Designing a minibinder against TolA

The target is the cell envelope biogenesis protein TolA from Sphingomonadaceae.

Target sequence: MSRLKVFRTSIGFHDAYVAAPSRKAALKAWGTGTDLFARGAAEQVTEEAAMTEPLAHPGKVFKRSRGSAEDHLAAAAPIAKNGRARPSPRAKAKAIPRPSRESLSRAEEERDACRQSLDAEIAALEKERASLDRSIARQRATARRTVETLERAVKKERDTYDKAMEKWRSA

Starting binder sequence: SSREEERQRLLREYALRMDTDYVFYESLEKKIASGEASEEDRAEAKELAEDYATFQEIYNQLR

Here is the predicted structure of the unmutated complex.
Amino acid sequence: MSRLKVFRTSIGFHDAYVAAPSRKAALKAWGTGTDLFARGAAEQVTEEAAMTEPLAHPGKVFKRSRGSAEDHLAAAAPIAKNGRARPSPRAKAKAIPRPSRESLSRAEEERDACRQSLDAEIAALEKERASLDRSIARQRATARRTVETLERAVKKERDTYDKAMEKWRSA
Amino acid sequence: SSREEERQRLLREYALRMDTDYVFYESLEKKIASGEASEEDRAEAKELAEDYATFQEIYNQLR
């Protein structure tokens, strides 16, 4: 039985926490097949205070706010490269052209698919190795028992022969 | 500088948040396109699109 762990990833302005037995189970609970751990977006949580609620409800996703859009915009203004200090009204979801992510996404998907395939292949080989190890152990145990039986038979025949020789000599 | 180091850290953080939001947004949009999306799924997809736009604005201010 696998021990439960707690994982988190970002979703919008929230952190999504889930208690699950594995990283794969956490990804499924979040609703993605993408390996967010490999991308650095998801991580295991070790802070006990953050773990209590998720551990009480395995598999359930708990979203916790990390601040509003306005809070994030205000926090970034003093650090902005161009020296801009004034907060803007929150941007509407209107089209500002962004670089296409298509090529990067295809590369990420290919990497993820390949990693998954290789991991499955290795797991299958490890299972086969374990099966062979068990077969070898069984054969060794059988060989030990067979040899022990033959050693006892040799001892019996040696004793019999020694007794016969003793009688012959005293005769 | 310390300020420049913090700016670079935030750039990486918000770029990662945008990439992560896109992962979840694409998953929801596929459900919407297939007719399998709940009303909650549609609301979440709208919220993610708005959050993404905000993260992009922050990224552009920091860049």
């Amino acid at each position: 039985m696998s021990r439960l762990k707690v994982f988190r990833t970002s979703i919008g302005f929230h952190d999504a926490y889930v208690a699950a037995p594995s990283r794969k189970a956490a990804l499924k609970a979040w609703g993605t097949g993408t390996d967010l751990f490999a991308r650095g977006a998801a991580e295991q949580v070790t802070e006990e205070a953050a773990m209590t609620e998720p551990l009480a409800h395995p598999g359930k996703v708990f979203k916790r706010s990390r601040g509003s859009a306005e809070d994030h915009l205000a926090a970034a203004a003093p650090i902005a490269k161009n020296g801009r200090a004034r907060p803007s009204p929150r941007a509407k979801a209107k089209a500002i052209p962004r670089p296409s992510r298509e090529s990067l996404s295809r590369a990420e998907e290919e990497r993820d698919a390949c990693r998954q395939s290789l991991d499955a292949e290795i797991a299958a080989l490890e299972k086969e190795r374990a099966s062979l190890d068990r077969s070898i152990a069984r054969q060794r145990a059988t060989a030990r028992r067979t040899v022990e039986t033959l050693e006892r038979a040799v001892k019996k025949e040696r004793d019999t022969y020694d007794k016969a020789m003793e009688k012959w000599r005293s005769a | 500088s310390s300020r420049e180091e913090e700016r670079q850290r935030l750039l990486r953080e918000y770029a990662l948040r945008m990439d992560t939001d896109y992962v979840f947004y694409e998953s929801l949009e596929k459900k919407i396109a297939s007719g399998e999306a709940s009303e909650e799924d549609r609301a979440e997809a709208k919220e993610l699109a708005e959050d993404y736009a905000t993260f992009q604005e922050i990224y552009n201010q920091l860049r």

All structures and binding outcomes here are computed predictions, with no measurements behind them.

Would V23Y+F55K+L62Y hurt how this binder sticks to the target? No, the prediction shows no real effect. On the binder's first helix, Tyr23 keeps valine's contact with target Thr34, reaches Leu36 and Arg101, and hydrogen-bonds to Arg39. On its second helix, Lys55 trades packing on target Gly12 for a backbone hydrogen bond, while Tyr62 covers target Ala76 and Ile79 as leucine did. The added contacts bring no net benefit, and the starting design remains the running best.

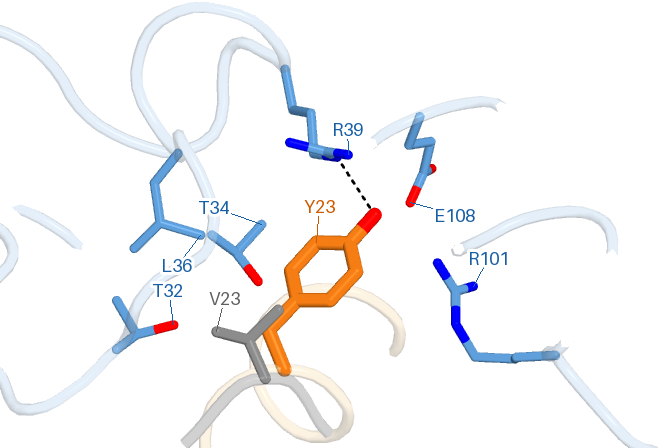
V23Y near target Thr34, Leu36, Arg39 and Arg101, with the old side chain gray, the new one orange and target residues blue. Only one of the repeated predictions is pictured each time, with dashes for its possible hydrogen bonds; the discussion ignores those that don't recur across predictions.

How does L16I+D21K+F24P alter the interaction? It is predicted to be greatly diminished, and the variant cannot be placed reliably on the target. Previously, binder Leu16 lay against target Gly40 and Ala41, Asp21 hydrogen-bonded to the target's Gly12 backbone, and Phe24 nestled among target Thr9, Ile11, Trp30, Thr32 and Leu36. Proline removes that ring and tends to break helices, making it a likely culprit, though the other mutations may share the blame.

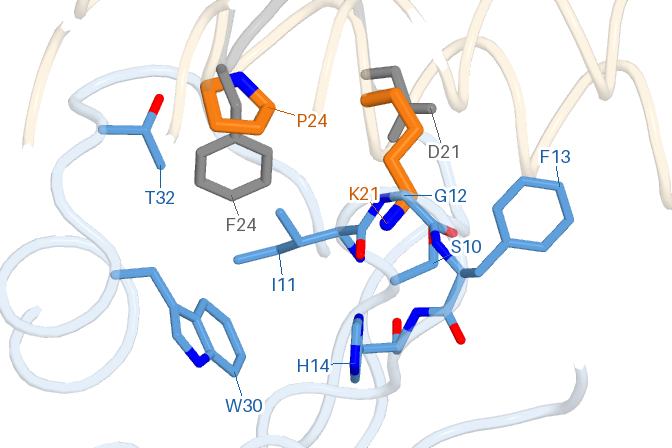
F24P and D21K laid onto the earlier design's pose, near target Ile11, Gly12, Trp30 and Thr32.

What happens to binding if we go with Q61M? It is predicted to improve. Near the end of the binder's second helix, Met61 keeps the backbone hydrogen bond to target Lys81 and adds packing on Ala76 and Ala77, plausibly because a flexible nonpolar chain suits these small helical residues. Elsewhere, binder Tyr25 and Tyr52 settle against target Ile96, and binder Glu29 pairs with target Arg98, so the gain may not be wholly local. This variant becomes the running best.

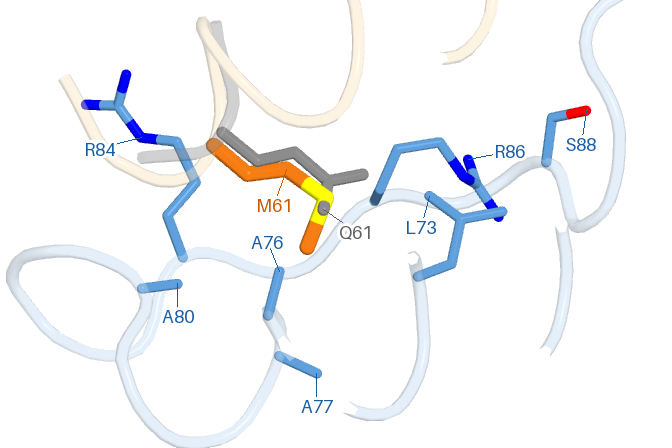
Q61M beside target Leu73, Ala76, Ala77 and Ala80.

Is the V23I variant a stronger or weaker binder than the running best? Neither; it is predicted to be about on par. Isoleucine extends the contact from target Thr34 to Leu36 and Arg39, while the binder's Glu29 salt bridge disappears. Position 23 seems to accept more bulk without rewarding it, so valine stays.

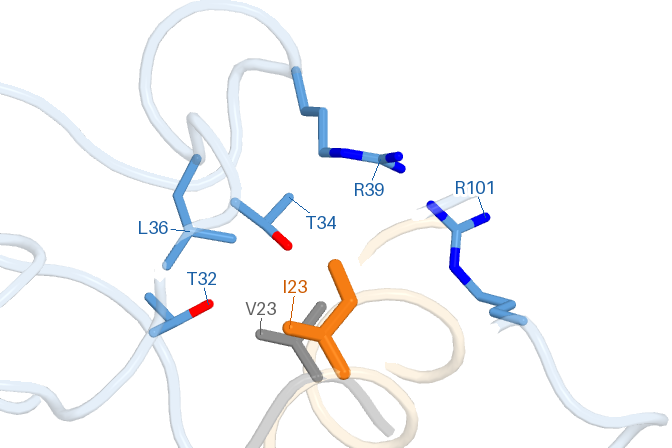
V23I beside target Thr34, Leu36 and Arg39.

Say we engineer D21N into the binder: gain, loss or no real change? A predicted loss. Binder Asp21 accepted a hydrogen bond from the backbone of target Gly12, whereas the neutral asparagine only grazes that loop. The Glu29 salt bridge also goes, though V23I lost it without harm. The missing hydrogen bond is the likelier cause, at least in this version of the interface, and aspartate stays.

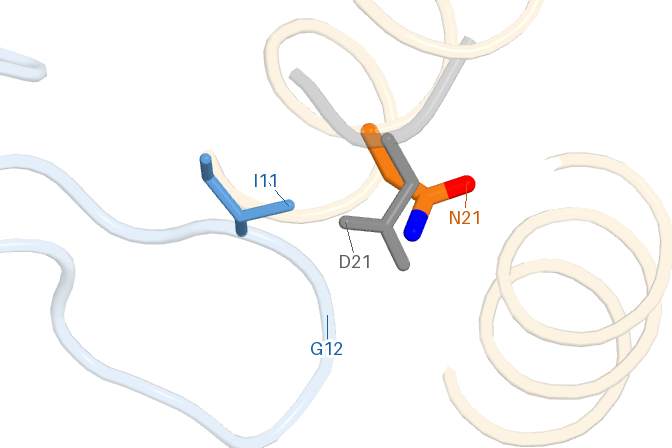
D21N next to target Ile11 and Gly12.

Does E50A+M61L damage binding? It doesn't; modelled binding is stable. Binder Ala50 touches target Ala93 as glutamate did. Leu61 keeps the backbone bond to target Lys81 but packs on Ala85 in place of Ala76 and Ala77. This flexible-looking stretch of the target may accommodate more than one arrangement. Neither mutation is kept.

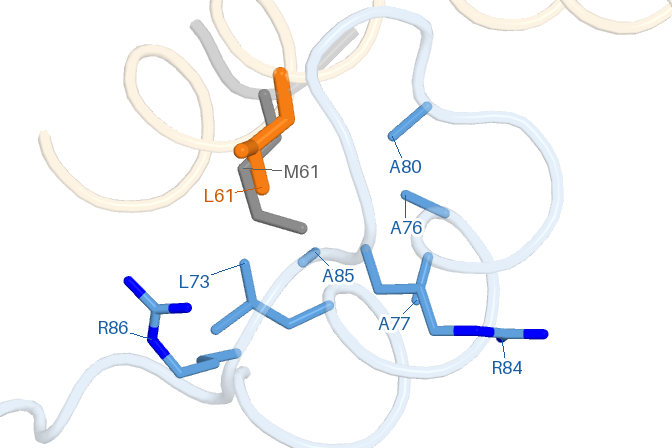
M61L among target Ala76, Ala77, Ala80 and Ala85.

Would D19E hurt binding? No, likely no real effect. Binder Asp19 only brushes target Arg39 and Arg101 in the running best. The longer glutamate forms no salt bridge here and comes near the like charge of target Glu108, apparently at little cost. The running best stands.

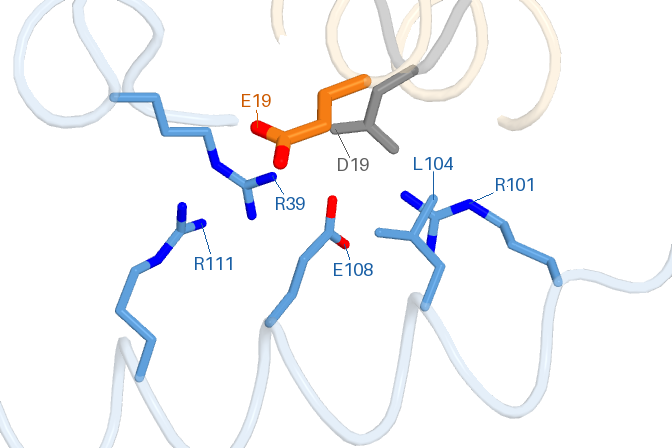
D19E near target Arg39, Arg101 and Glu108.

How does L16K+A49L+E57R change the interaction? The prediction is that it is diminished. Binder Lys16 adds packing and a backbone hydrogen bond at target Gly40, and Leu49 extends alanine's contact with target Ile96 to Ala95. Arg57, like the glutamate before it, hardly engages the target's loop, and binder Thr20 loses target Ala41. The contacts don't readily explain the decline, although added positive charge may be unwelcome on a target so rich in arginine and lysine. The variant is dropped.

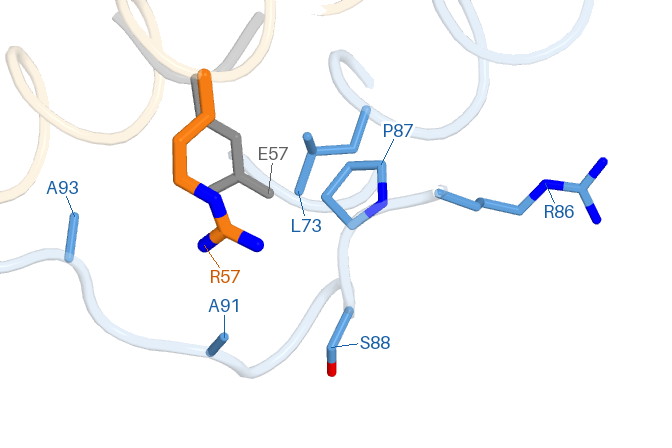
E57R facing target Arg86, Pro87, Ser88 and Ala91.

What happens if we go with L16Y+A53M+I58N? Predicted binding gets much weaker, and no dependable bound arrangement emerges. Binder Leu16 had rested on target Ala41, Ala53 had grazed target Ala91, and Ile58 had packed on His72 and Leu73 of a target helix. Asparagine would put a polar group on that packing surface, and the two larger residues might crowd their neighbors, but these effects cannot be separated.

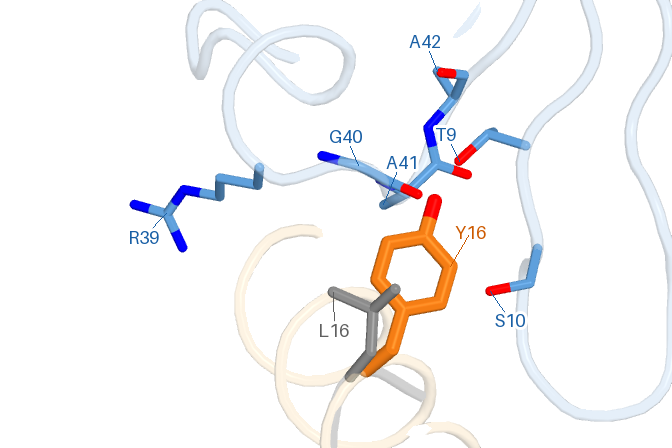
L16Y laid onto the earlier design's pose, near target Ser10, Gly40 and Ala41.

Is the L48F variant stronger or weaker than the running best? Weaker, by prediction. The new ring on the binder's second helix packs on target Ile11, as leucine did. Nearby, however, binder Asp21 loses its bond to target Gly12 and binder Phe24 loses target Thr9; the Glu29 salt bridge goes too. The extra bulk probably disturbs the fit around this target strand, so leucine stays.

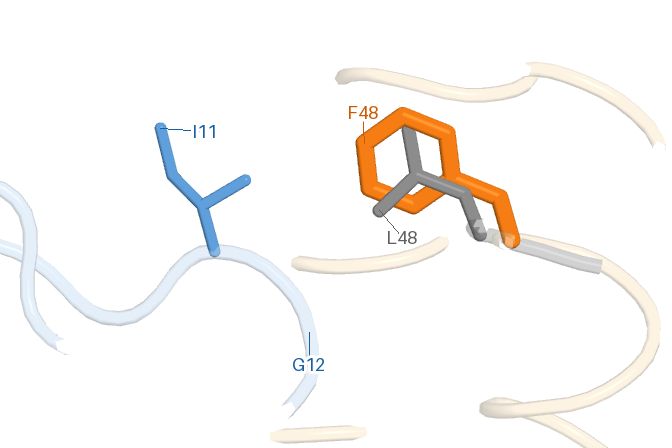
L48F against target Ile11 and Gly12.

Say we introduce R17Y+F55M: gain, loss or no real change? A predicted gain. Binder Arg17 hydrogen-bonded to target Gly12 but sat close to the like charge of target Arg66. Tyr17 packs on that arginine and on Ser10, while Met55 preserves phenylalanine's contacts with target Gly12 and Phe13. Binder Thr20 now hydrogen-bonds to the side chain and backbone of target Ser10, as binder Asp21 releases Gly12. Relief of charge repulsion is an attractive explanation, though neither mutation is tested alone. Both enter the running best.

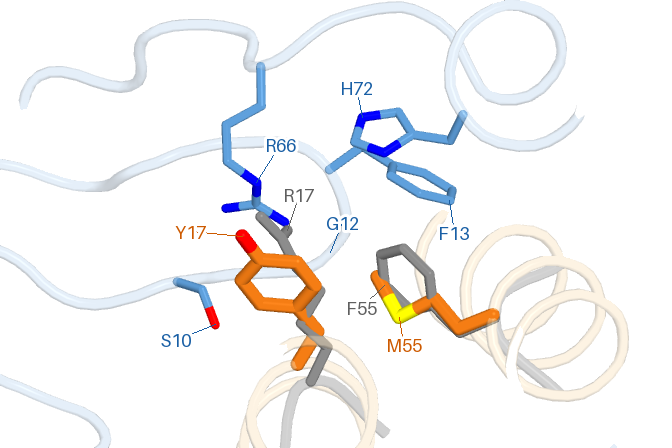
R17Y and F55M around target Ser10, Gly12, Phe13 and Arg66.

Does going back with M61Q damage binding? It doesn't; binding is expected to hold steady. Gln61 retains the backbone bond to target Lys81 and shifts from Ala76 and Ala77 to Ala85. Meanwhile binder Thr20 regains target Ala41, and binder Asp51 forms a salt bridge with target Arg90. Methionine's earlier advantage thus seems to depend on the rest of the design. With nothing gained by reverting, Met61 stays.

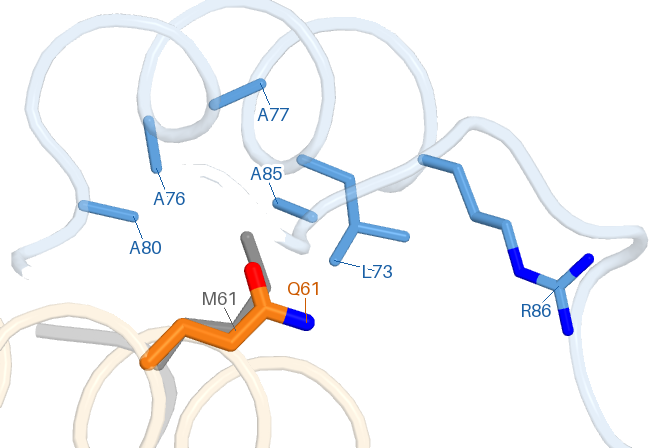
M61Q near target Ala76, Ala77 and Ala85.

Would L10P hurt binding? No, the model suggests little effect. Both side chains only skim target Ile79, although binder Arg3 loses its hydrogen bond to the target's Pro78 backbone. Proline is usually risky in a helix, but this early part of the binder's first helix may contribute little to the grip. Leucine is retained.

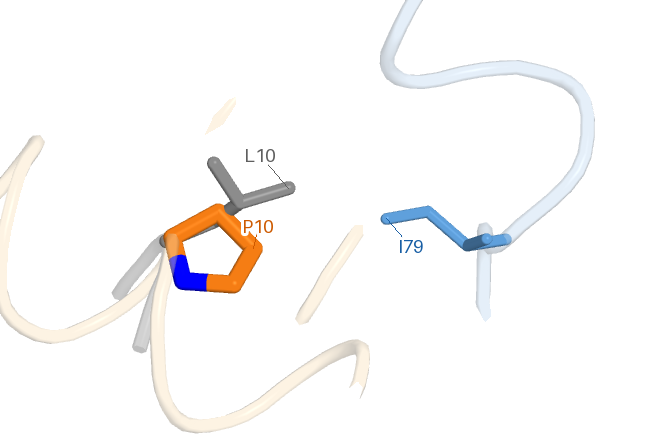
L10P near target Ile79.

How does D21A+E26D+M55A alter the interaction? It leaves the predicted interaction essentially unaltered. Binder Asp21 now only grazes target Gly12, so alanine has little to lose, and position 26 gives up just a fleeting contact with target Arg101. Ala55 keeps target Phe13 but loses Gly12. Contacts with target Ser10 thin out, perhaps offset by binder Glu6 and Leu10 meeting target Ile79 and binder Tyr14 meeting target Phe13. The running best is unchanged.

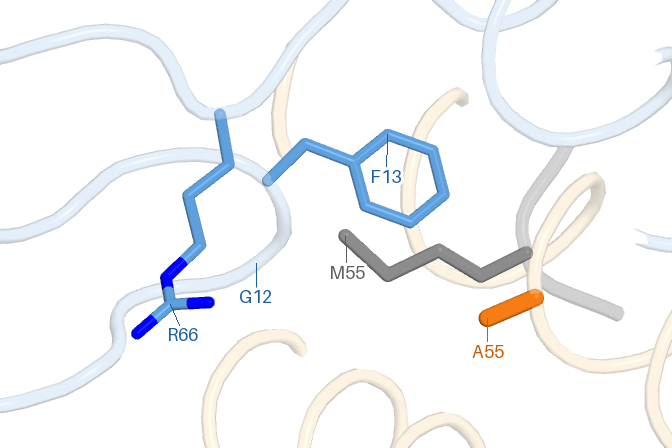
M55A near target Gly12, Phe13 and Arg66.

What happens to binding with S27D? Nothing really; the prediction is roughly unchanged. Binder Ser27 lightly touches target Gly31, and aspartate makes a hydrogen bond to neighboring Thr32. Such a bond at the rim may only replace one with water. Serine stays.

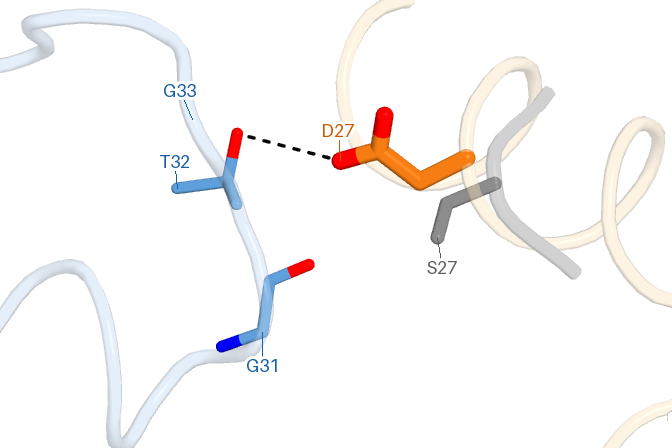
S27D beside target Gly31, Thr32 and Gly33.

Is Y14R+A49T+E50L stronger or weaker than the running best? It is modelled as weaker. Binder Arg14 packs on and hydrogen-bonds to target His72, as tyrosine did. Thr49 gains only a faint touch on target Lys94, and Leu50 loses glutamate's faint touch on target Arg90. The clearer losses lie elsewhere: binder Asp19's salt bridge to target Arg39 and binder Thr20's bonds to target Ser10. The first helix may have shifted, but no single mutation can be blamed, and none is kept.

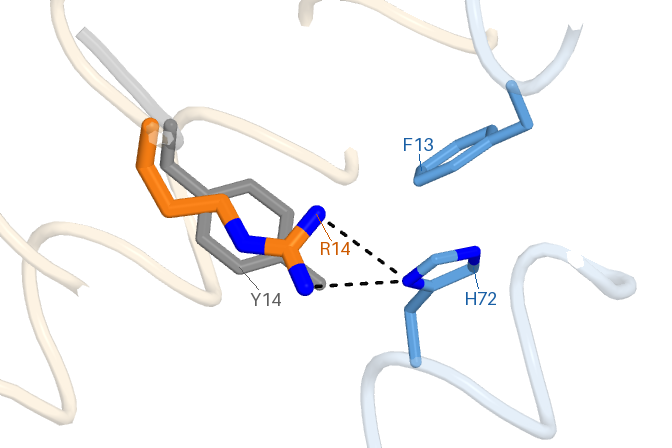
Y14R beside target Phe13 and His72.

Say we build in D19E+K30R+E57Q: gain, loss or no real change? The prediction is a gain. Binder Glu19 maintains the salt bridge to target Arg39, while Arg30, whose predecessor made no lasting contact, approaches the like charge of target Arg98. Gln57 turns a marginal contact into packing on target Leu73 and hydrogen bonds to the backbone of Pro89 and Ala91, and binder Asp51 pairs with target Arg90. An amide can donate bonds that a carboxylate cannot, so Gln57 is a plausible contributor, though it is not isolated. All three are carried forward.

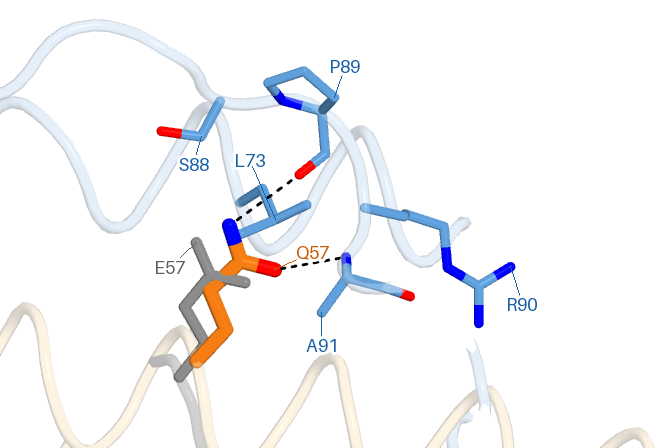
E57Q among target Leu73, Pro89, Arg90 and Ala91.

Does F24Y damage binding? It does; predicted binding suffers. Binder Tyr24 still meets target Ile11, Trp30, Thr32 and Leu36 but loses Thr9, and binder Val23 slips off target Leu36. This largely nonpolar pocket probably has neither room nor a good partner for the added hydroxyl. Phenylalanine stays.

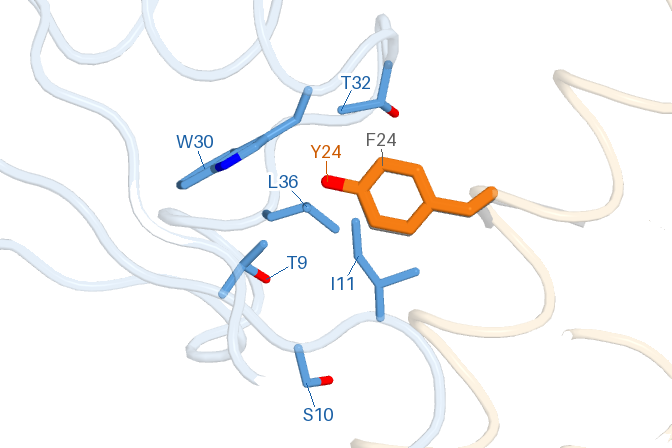
F24Y among target Thr9, Ile11, Trp30, Thr32 and Leu36.

Would Y25R+E44W hurt binding? Yes, it is predicted to hurt badly. Binder Tyr25 packed on target Ile96, whereas arginine gives that up and sits near positively charged target Arg98. Binder Trp44 packs on target Ile11 and Lys63 but forfeits glutamate's salt bridge to that lysine. Both mutations worsen the charge match, and either or both may be responsible. The variant is discarded.

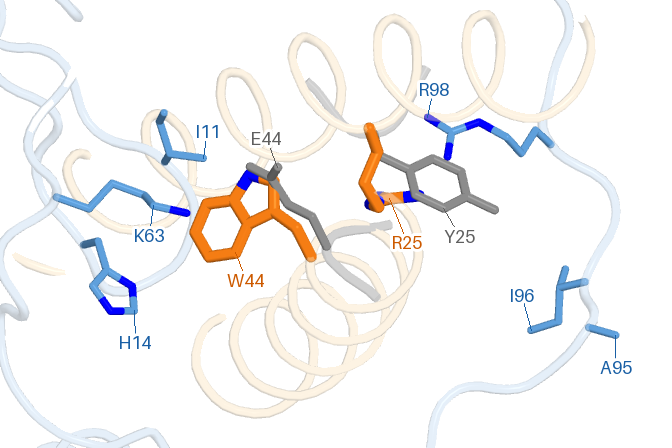
E44W and Y25R with target Ile11, Lys63, Ile96 and Arg98.

The best design overall therefore carries R17Y+D19E+K30R+F55M+E57Q+Q61M. It is predicted to bind far better than the start, with a confidently modelled interface.

Final binder sequence: SSREEERQRLLREYALYMETDYVFYESLERKIASGEASEEDRAEAKELAEDYATMQQIYNMLR

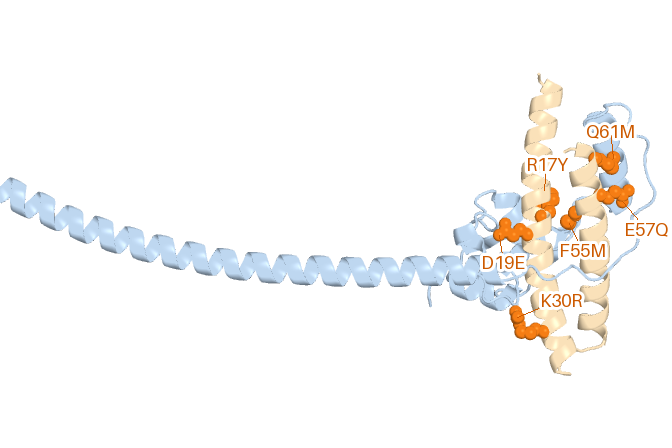
The final complex, with the target pale blue, the binder pale orange and side chains that differ from the start as orange spheres.

What, then, does this target want from a binder? The predictions favor a closely fitted nonpolar core: binder Phe24 in the pocket around target Ile11, Trp30 and Leu36, with Leu48 alongside. The best design also packs binder Thr54 and Ile58 on the target helix around Leu73, and Tyr25 and Tyr52 on target Ile96. Methionine at binder position 61 helped at first, although glutamine later served about as well.

Around that core, the predictions favor polar groups matched to a basic surface. Binder Glu19, Glu44 and Asp51 pair with target Arg39, Lys63 and Arg90. Neutral binder Tyr17 lies on target Arg66, while Thr20 bonds to target Ser10 and Gln57 to the target's loop backbone. Tyr17 and Gln57 arrived with other mutations, so their individual worth is uncertain. Binder Asp21 seems to matter only while it holds target Gly12, and positions 10, 23, 27 and 55 appear tolerant.

The predictions discourage a hydroxyl at binder position 24 and extra bulk at 48. More tentatively, from combined mutations, they warn against proline at 24, a polar residue at 58, and changes that add positive charge or remove an acid facing the target's arginines and lysines. Extra contacts alone are no guarantee of a better design.